A nanobody against a Nocardioides sigma factor

Target, a sigma factor from Nocardioides: MTTTPPRPTVVPDALDDTLAHLVQRASVGDLEAFGELYDATAGPVYGLALDVLGDADLACEVVREAFAELWAYAPSWTPAHGPAAAWIVATTHRLAVAHVRTHGTAVPAGPSNAAPVLDGLDPDEQHAVRLVYFGGRTVSQVAHSTGTSDGVVAGRLGSALRAIRDAARRDDVA

Starting nanobody, numbered sequentially along the chain: QVQLVETGGGLVQPGGSLRLSCTASGFTISNYFMTWYRQAPGKQRELVAVIGSSGSLTNYTDSVRGRFTISRDNTKNMVYLQMNSLKPEDTAVYYCNVLWGDSWGQGTQVTVSS

This is the structural model for those sequences.
Amino acid sequence: MTTTPPRPTVVPDALDDTLAHLVQRASVGDLEAFGELYDATAGPVYGLALDVLGDADLACEVVREAFAELWAYAPSWTPAHGPAAAWIVATTHRLAVAHVRTHGTAVPAGPSNAAPVLDGLDPDEQHAVRLVYFGGRTVSQVAHSTGTSDGVVAGRLGSALRAIRDAARRDDVA
Amino acid sequence: QVQLVETGGGLVQPGGSLRLSCTASGFTISNYFMTWYRQAPGKQRELVAVIGSSGSLTNYTDSVRGRFTISRDNTKNMVYLQMNSLKPEDTAVYYCNVLWGDSWGQGTQVTVSS
């Protein structure tokens, strides 16, 4: 079964300008901007994935893959490619559809360019990414639930994101 | 119980100023982008301003840029809209919401008239 991408939602110009600004800052390594991008878009990303998949666990996996991919490939995105919201939606939809075609089984890393890097993170980095991006939780909520500080959780996320970007650069060169 | 309550509206002359407040209860705004929207009679609700979760990133629709300032105080769980140089075109009910929120409060009426 093949699904058609949803129509782009009309996003006010000022909001799309804000998302584009965050993507451009993330492209040059600004982790704070990426965190703001996550805060602004994680809800719609999860909602879209859930609408396509009908399964909360798979939708969380798509959120992880989408944000890893958005981070990894922000340097390749420009406003000339269209609105930032459209890129985020298209990335999410593509990843969600790939899971539908495999009928809910654990998807090998093939549909996401960032998935192999995610599997290679150390356990603490994987845990932080899983709790924040998959669970829709904030850094503070993860720190509280795991008995650690906001700074420690943020540091683990930063390390994971740097590793993801470094792997993406190696793939571009190879 | 999640609520966003808007206050601070009123009747003001052109060129005047108002400060709107939005009080959130039932959740903490710290990790949410917050927005102000407005709706004039017979028109669709339109975005006025957006503020990032830390408060450092803001943006505005063109018609209010330079006249309106959005701000937040995460410790008080509040969002504000300072509106200066008000024009009759700014007459509307003003609403605050989390970004992408689809539940709206009562709003606060702003009327700019001679």
């Amino acid at each position: 079964m093949t699904t058609t991408p949803p129509r782009p939602t009309v996003v006010p110009d000022a909001l799309d300008d804000t998302l584009a600004h965050l993507v451009q800052r993330a492209s040059v390594g600004d982790l704070e901007a990426f965190g703001e991008l996550y805060d602004a878009t994680a809800g719609p990303v999860y909602g879209l994935a859930l609408d396509v998949l009908g399964d909360a666990d798979l939708a969380c996996e798509v959120v992880r893959e989408a944000f890893a991919e958005l981070w990894a490939y922000a340097p390749s995105w420009t406003p000339a490619h269209g609105p930032a919201a459209a890129w985020i939606v298209a990335t999410t939809h593509r990843l969600a559809v790939a899971h539908v075609r495999t009928h809910g089984t654990a998807v090998p890393a093939g549909p996401s360019n960032a998935a192999p890097v995610l599997d290679g993170l150390d356990p603490d980095e994987q845990h932080a990414v899983r709790l924040v991006y998959f669970g829709g939780r904030t850094v503070s909520q993860v720190a509280h639930s795991t008995g650690t500080s906001d700074g420690v959780v943020a540091g683990r996320l930063g390390s994971a994101l740097r590793a993801i970007r470094d792997a993406a650069r190696r793939d571009d060169v190879a | 119980q999640v609520q966003l309550v808007e206050t601070g509206g009123g009747l003001v002359q052109p060129g005047g100023s108002l400060r709107l407040s939005c009080t959130a209860s039932g959740f903490t705004i710290s990790n949410y982008f917050m927005t102000w929207y407005r709706q004039a009679p017979g028109k669709q609700r339109e975005l006025v301003a957006v503020i990032g979760s830390s408060g450092s990133l803001t943006n505005y629709t063109d018609s209010v840029r330079g006249r309106f300032t959005i701000s937040r105080d995460n410790t008080k769980n509040m969002v504000y809209l300072q509106m200066n140089s008000l024009k009759p075109e700014d007459t509307a009910v003003y609403y605050c919401n989390v970004l992408w929120g689809d539940s709206w409060g009562q709003g606060t009426q702003v009327t700019v008239s001679s």

All structures and binding changes described here are a computational model's predictions, not observations.

The first variant was Phe33Leu/Asn59Ala. The nanobody's Phe33, in CDR1, lay against target Glu36, Asp39 and Ala40, while its Asn59, in CDR2, hydrogen-bonded to target Thr18 and the backbone of Ala14. Predicted binding went down, and the starting design remained the parent. No reliable pose emerged. Leucine lacks the ring's flat face and alanine cannot make those side-chain hydrogen bonds, so either edit could have been responsible.

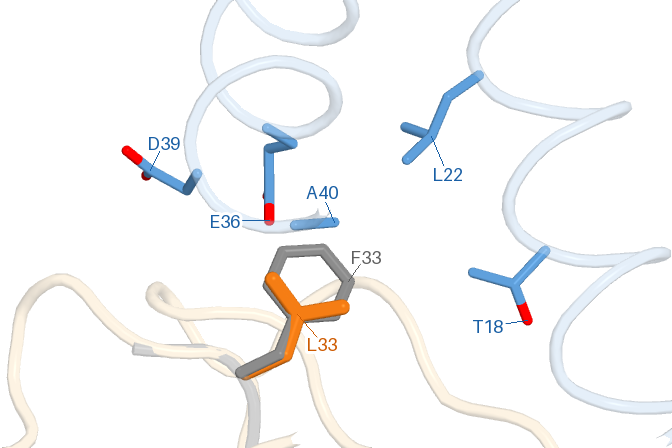
Phe33Leu overlaid on the parent's pose near target Leu22, Glu36, Asp39 and Ala40, with the old side chain gray, the new one orange and target residues blue. Dashes in these pictures mark polar contacts in a single prediction; the text follows the consensus of the predictions, so the two can differ.

Leu99Ile changed a CDR3 residue that touched target Leu15 and Ala40. The model favored this edit for binding, and it was carried forward. Ile99 kept only the Leu15 contact, but the nanobody's framework Leu47 now reached target Ala14 and Leu15, and its Val50 also met Leu15. Moving the branch closer to the backbone may have let these hydrophobic side chains settle together around the target leucine.

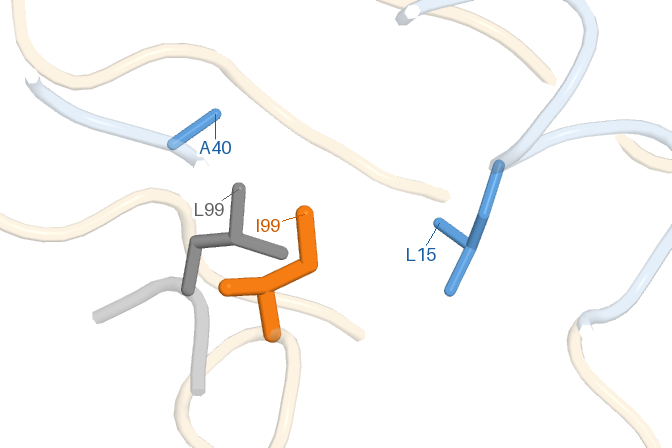
Leu99Ile with target Leu15 and Ala40.

Ser53Pro replaced a CDR2 serine that hydrogen-bonded to target Asp39. It appeared strongly detrimental to predicted binding and was dropped. The model could not place the variant with confidence. Proline has neither a hydroxyl nor a backbone NH to offer a carboxylate, and it may also have distorted the loop.

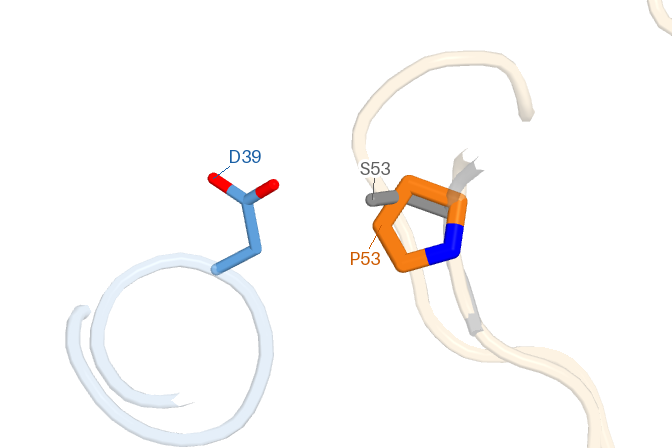
Ser53Pro overlaid on the parent's pose beside target Asp39.

Trp100Tyr/Asp102Asn altered two CDR3 residues. Trp100 rested on target Val11, Leu15, Leu19 and Pro44 and hydrogen-bonded to the backbone of Ala40, whereas Asp102 only grazed target Thr3 and Thr4. Computed binding fell sharply, and the parent stood. With no dependable pose, I would suspect the loss of the well-engaged indole, though the two edits were not separated.

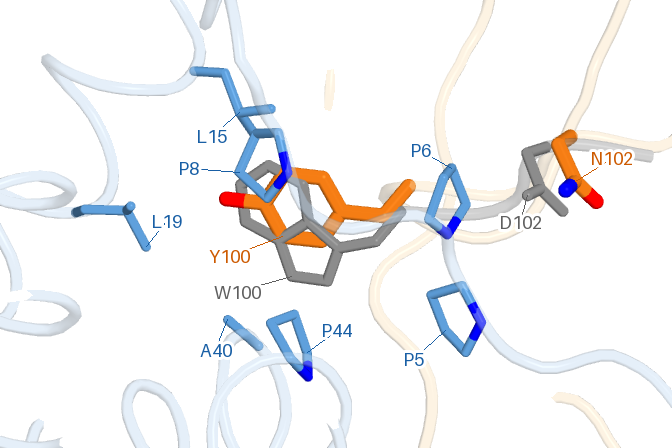
Trp100Tyr/Asp102Asn, with target residues including Leu15, Leu19, Ala40 and Pro44.

Ser53Pro/Trp100Phe removed both the serine bonded to target Asp39 and the tryptophan spanning the patch from target Val11 to Pro44. The prediction heavily disfavored the pair, which was discarded. The pose was again uncertain. Since the proline alone had already caused a large drop, this said little about phenylalanine at position 100.

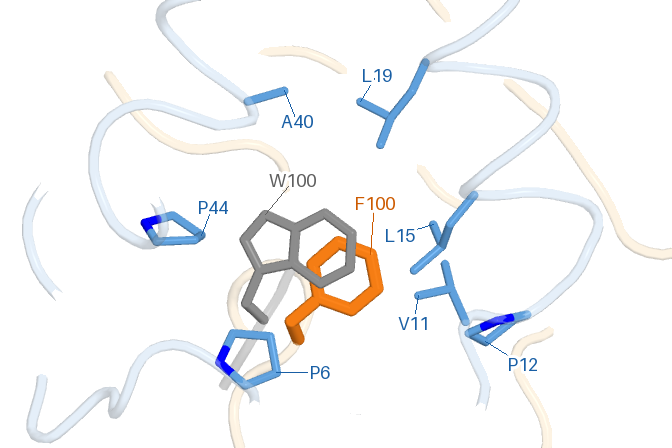
Trp100Phe overlaid on the parent's pose among target Val11, Leu15, Leu19, Ala40 and Pro44.

Phe33His exchanged the ring that, in this parent, contacted target Leu22 as well as Glu36, Asp39 and Ala40. The edit looked very damaging to modelled binding and was not kept. No convincing complex formed. Histidine is aromatic but smaller and more polar, and probably covered the leucine, the alanine and the nonpolar stems of the two acids less well.

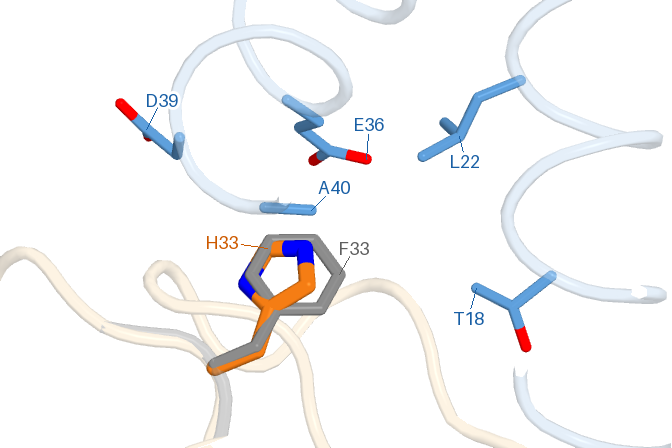
Phe33His overlaid on the parent's pose near target Leu22, Glu36, Asp39 and Ala40.

In Tyr32Lys/Val50Ile, the CDR1 tyrosine had no consistent contact with the target, and the CDR2 valine touched target Leu15. Predicted binding rose substantially, and this variant became the parent. Lys32 likewise made no lasting contact, Ile50 stayed on Leu15, and the nanobody's Ser53 now lay snugly against target Asp39 besides bonding to it. The extra methyl group may have filled space beside Leu15, and the positive charge may have complemented the nearby target acids from a distance. These modest contact changes hardly explain so large a gain, and neither edit can be credited alone.

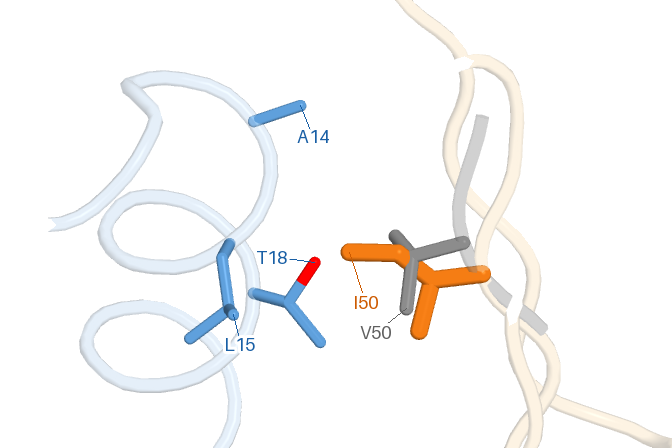
Val50Ile with target Ala14, Leu15 and Thr18.

Next came Phe33Val/Leu57Thr. The nanobody's Phe33 still covered target Leu22, Glu36, Asp39 and Ala40, and its Leu57, in CDR2, leaned on target Thr18 and Leu22. The pair strongly disfavored binding in the model, so the parent was retained. The variant had no trustworthy pose. Both replacements were smaller, and together they plausibly left target Leu22 uncovered.

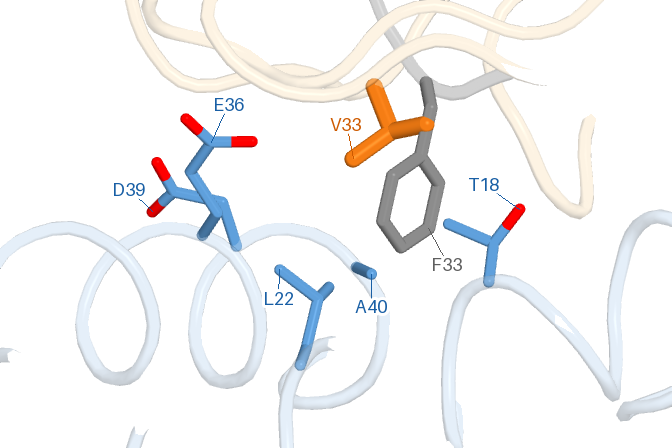
Phe33Val near target Thr18, Leu22, Glu36, Asp39 and Ala40.

Ser53Asp/Leu57Met replaced the serine tucked against target Asp39 and the leucine on target Thr18 and Leu22. It appeared highly detrimental to computed binding and was set aside. Its placement was unresolved, but an aspartate here would face another carboxylate, making repulsion a likely cause. The methionine's own effect remained unknown.

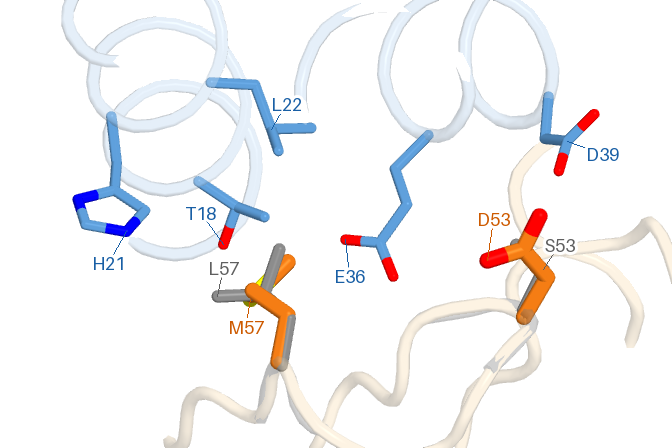
Ser53Asp/Leu57Met overlaid on the parent's pose near target Thr18, His21, Leu22, Glu36 and Asp39.

Asn31Lys/Ser56Lys changed two peripheral residues: Asn31 in CDR1 brushed target Asp39, and Ser56 in CDR2 brushed target Glu36. Predicted binding moved upward, and both lysines were carried forward. Lys31 still only skimmed Asp39, but Lys56 formed a salt bridge with target Glu32. That bridge offered the most direct explanation, although either lysine could have helped by bringing positive charge near this acidic helix.

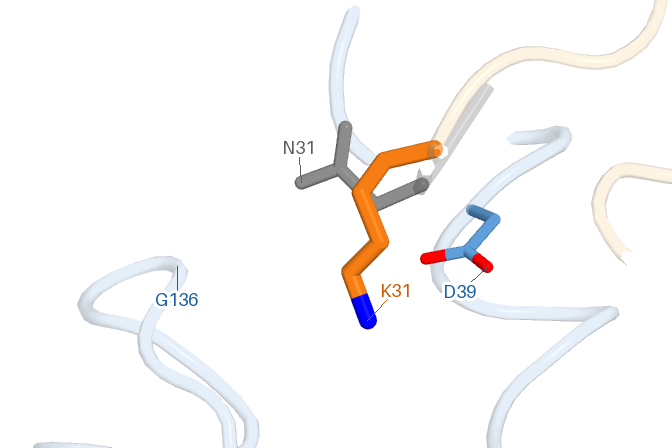
Asn31Lys with target Asp39 and Gly136.

Ile50Met/Ser53Lys altered the isoleucine on target Leu15 and the serine bonded to target Asp39. The model weighed heavily against this variant's binding, and the parent was unchanged. No pose could be assigned confidently. Lysine had a complementary charge but may have been too long for a site where serine already fitted closely; alternatively, the flexible methionine may have fitted poorly against Leu15.

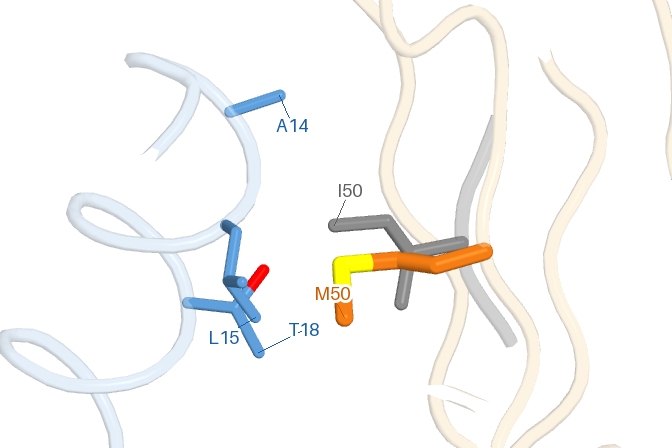
Ile50Met with target Ala14, Leu15 and Thr18.

Ser54Pro replaced the CDR2 serine that hydrogen-bonded to target Glu36. It appeared detrimental to predicted binding and was not adopted. The complex still formed in the model, with Pro54 resting against Glu36 but without the hydrogen bond. Simple contact apparently did not make up for losing a donor to the carboxylate.

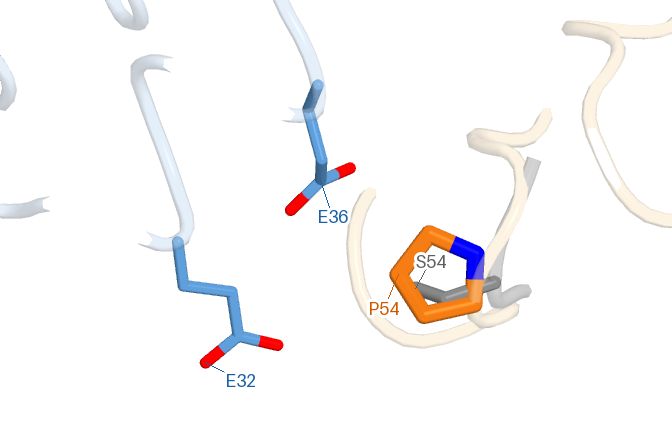
Ser54Pro with target Glu32 and Glu36.

Phe33Ile returned to the ring lying across target Leu22, Glu36, Asp39 and Ala40. Modelled binding dropped steeply, and the phenylalanine stayed. The pose was unreliable. Considered with the histidine result, this suggested that neither hydrophobicity nor aromaticity alone was enough, and that the site needed a broad, nonpolar ring.

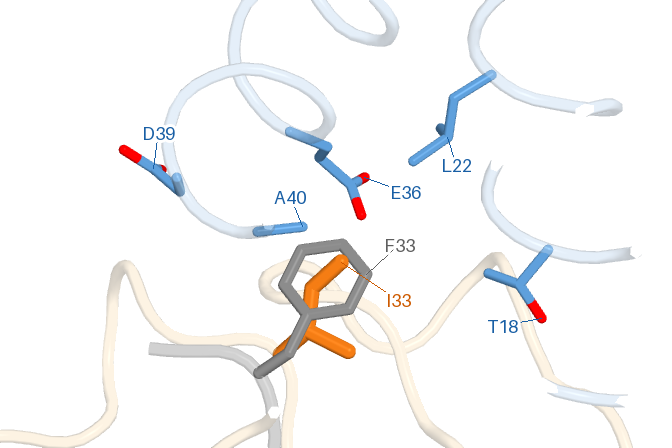
Phe33Ile near target Thr18, Leu22, Glu36, Asp39 and Ala40.

Ile99Leu/Trp100Phe changed neighboring CDR3 residues. Ile99 touched target Leu15, and Trp100 contacted target Val11, Leu15, Leu19 and Pro44 while bonding to the Ala40 backbone. The prediction strongly disfavored the pair, and the parent was kept. Leu99 regained its contact with Ala40, but Phe100 reached only Leu15 and Pro44 and lost the hydrogen bond. The smaller ring, lacking the indole NH, probably contributed, as may the reversal of the earlier favorable edit at position 99.

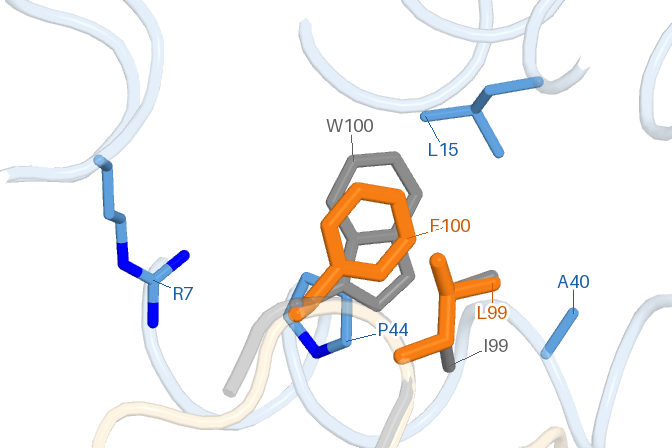
Ile99Leu/Trp100Phe, with the parent overlaid on the variant's pose, near target Arg7, Leu15, Ala40 and Pro44.

Lys31Asn/Ile99Phe replaced the lysine at the edge of target Asp39 and the isoleucine on target Leu15. It appeared severely detrimental to computed binding and was discarded. No credible pose was found. Earlier parents had docked with Asn31, so crowding by the bulky phenylalanine seemed the likelier cause, though it was not tested alone.

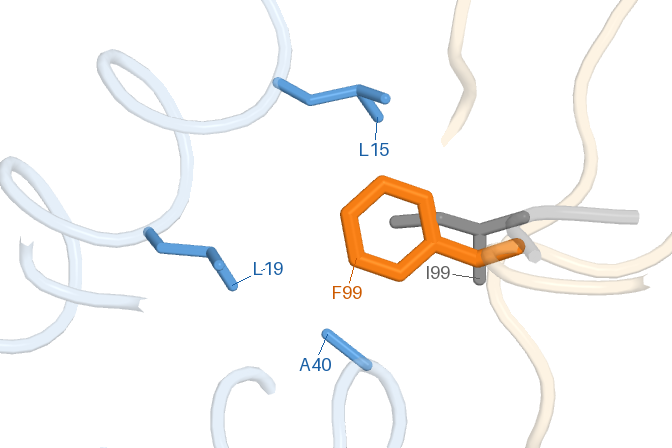
Ile99Phe with target Leu15, Leu19 and Ala40.

The best design therefore carried Asn31Lys/Tyr32Lys/Val50Ile/Ser56Lys/Leu99Ile. It was predicted to bind far better than the starting nanobody, with a confidently modelled interface.

Final sequence: QVQLVETGGGLVQPGGSLRLSCTASGFTISKKFMTWYRQAPGKQRELVAIIGSSGKLTNYTDSVRGRFTISRDNTKNMVYLQMNSLKPEDTAVYYCNVIWGDSWGQGTQVTVSS

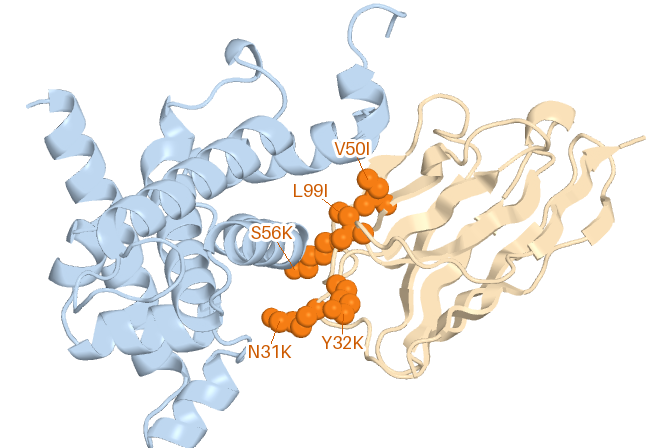
The final complex, with the target pale blue, the nanobody pale orange and the side chains that differ from the start as orange spheres.

The predictions favored a binder that surrounded target Leu15 with hydrophobic side chains: Leu47, Ile50, Ile99 and Trp100. Isoleucine was preferred to leucine at 99, and tryptophan at 100 supplied both broad coverage and a hydrogen bond to the target's Ala40 backbone. The binder's Phe33 and Leu57 covered target Leu22, and its Asn59 bonded to target Ala14 and Thr18, although positions 57 and 59 were only changed alongside other edits.

Along the target's acidic helix, the predictions favored small hydrogen-bond donors at binder positions 53 and 54, facing Asp39 and Glu36, with lysines at the rim, including Lys56 within reach of target Glu32. They argued against proline at 53 or 54 and against smaller or more polar substitutes for Phe33. On the weaker evidence of paired edits, they also discouraged a charged residue at 53, methionine at 50, an aromatic ring at 99 and a smaller ring at 100.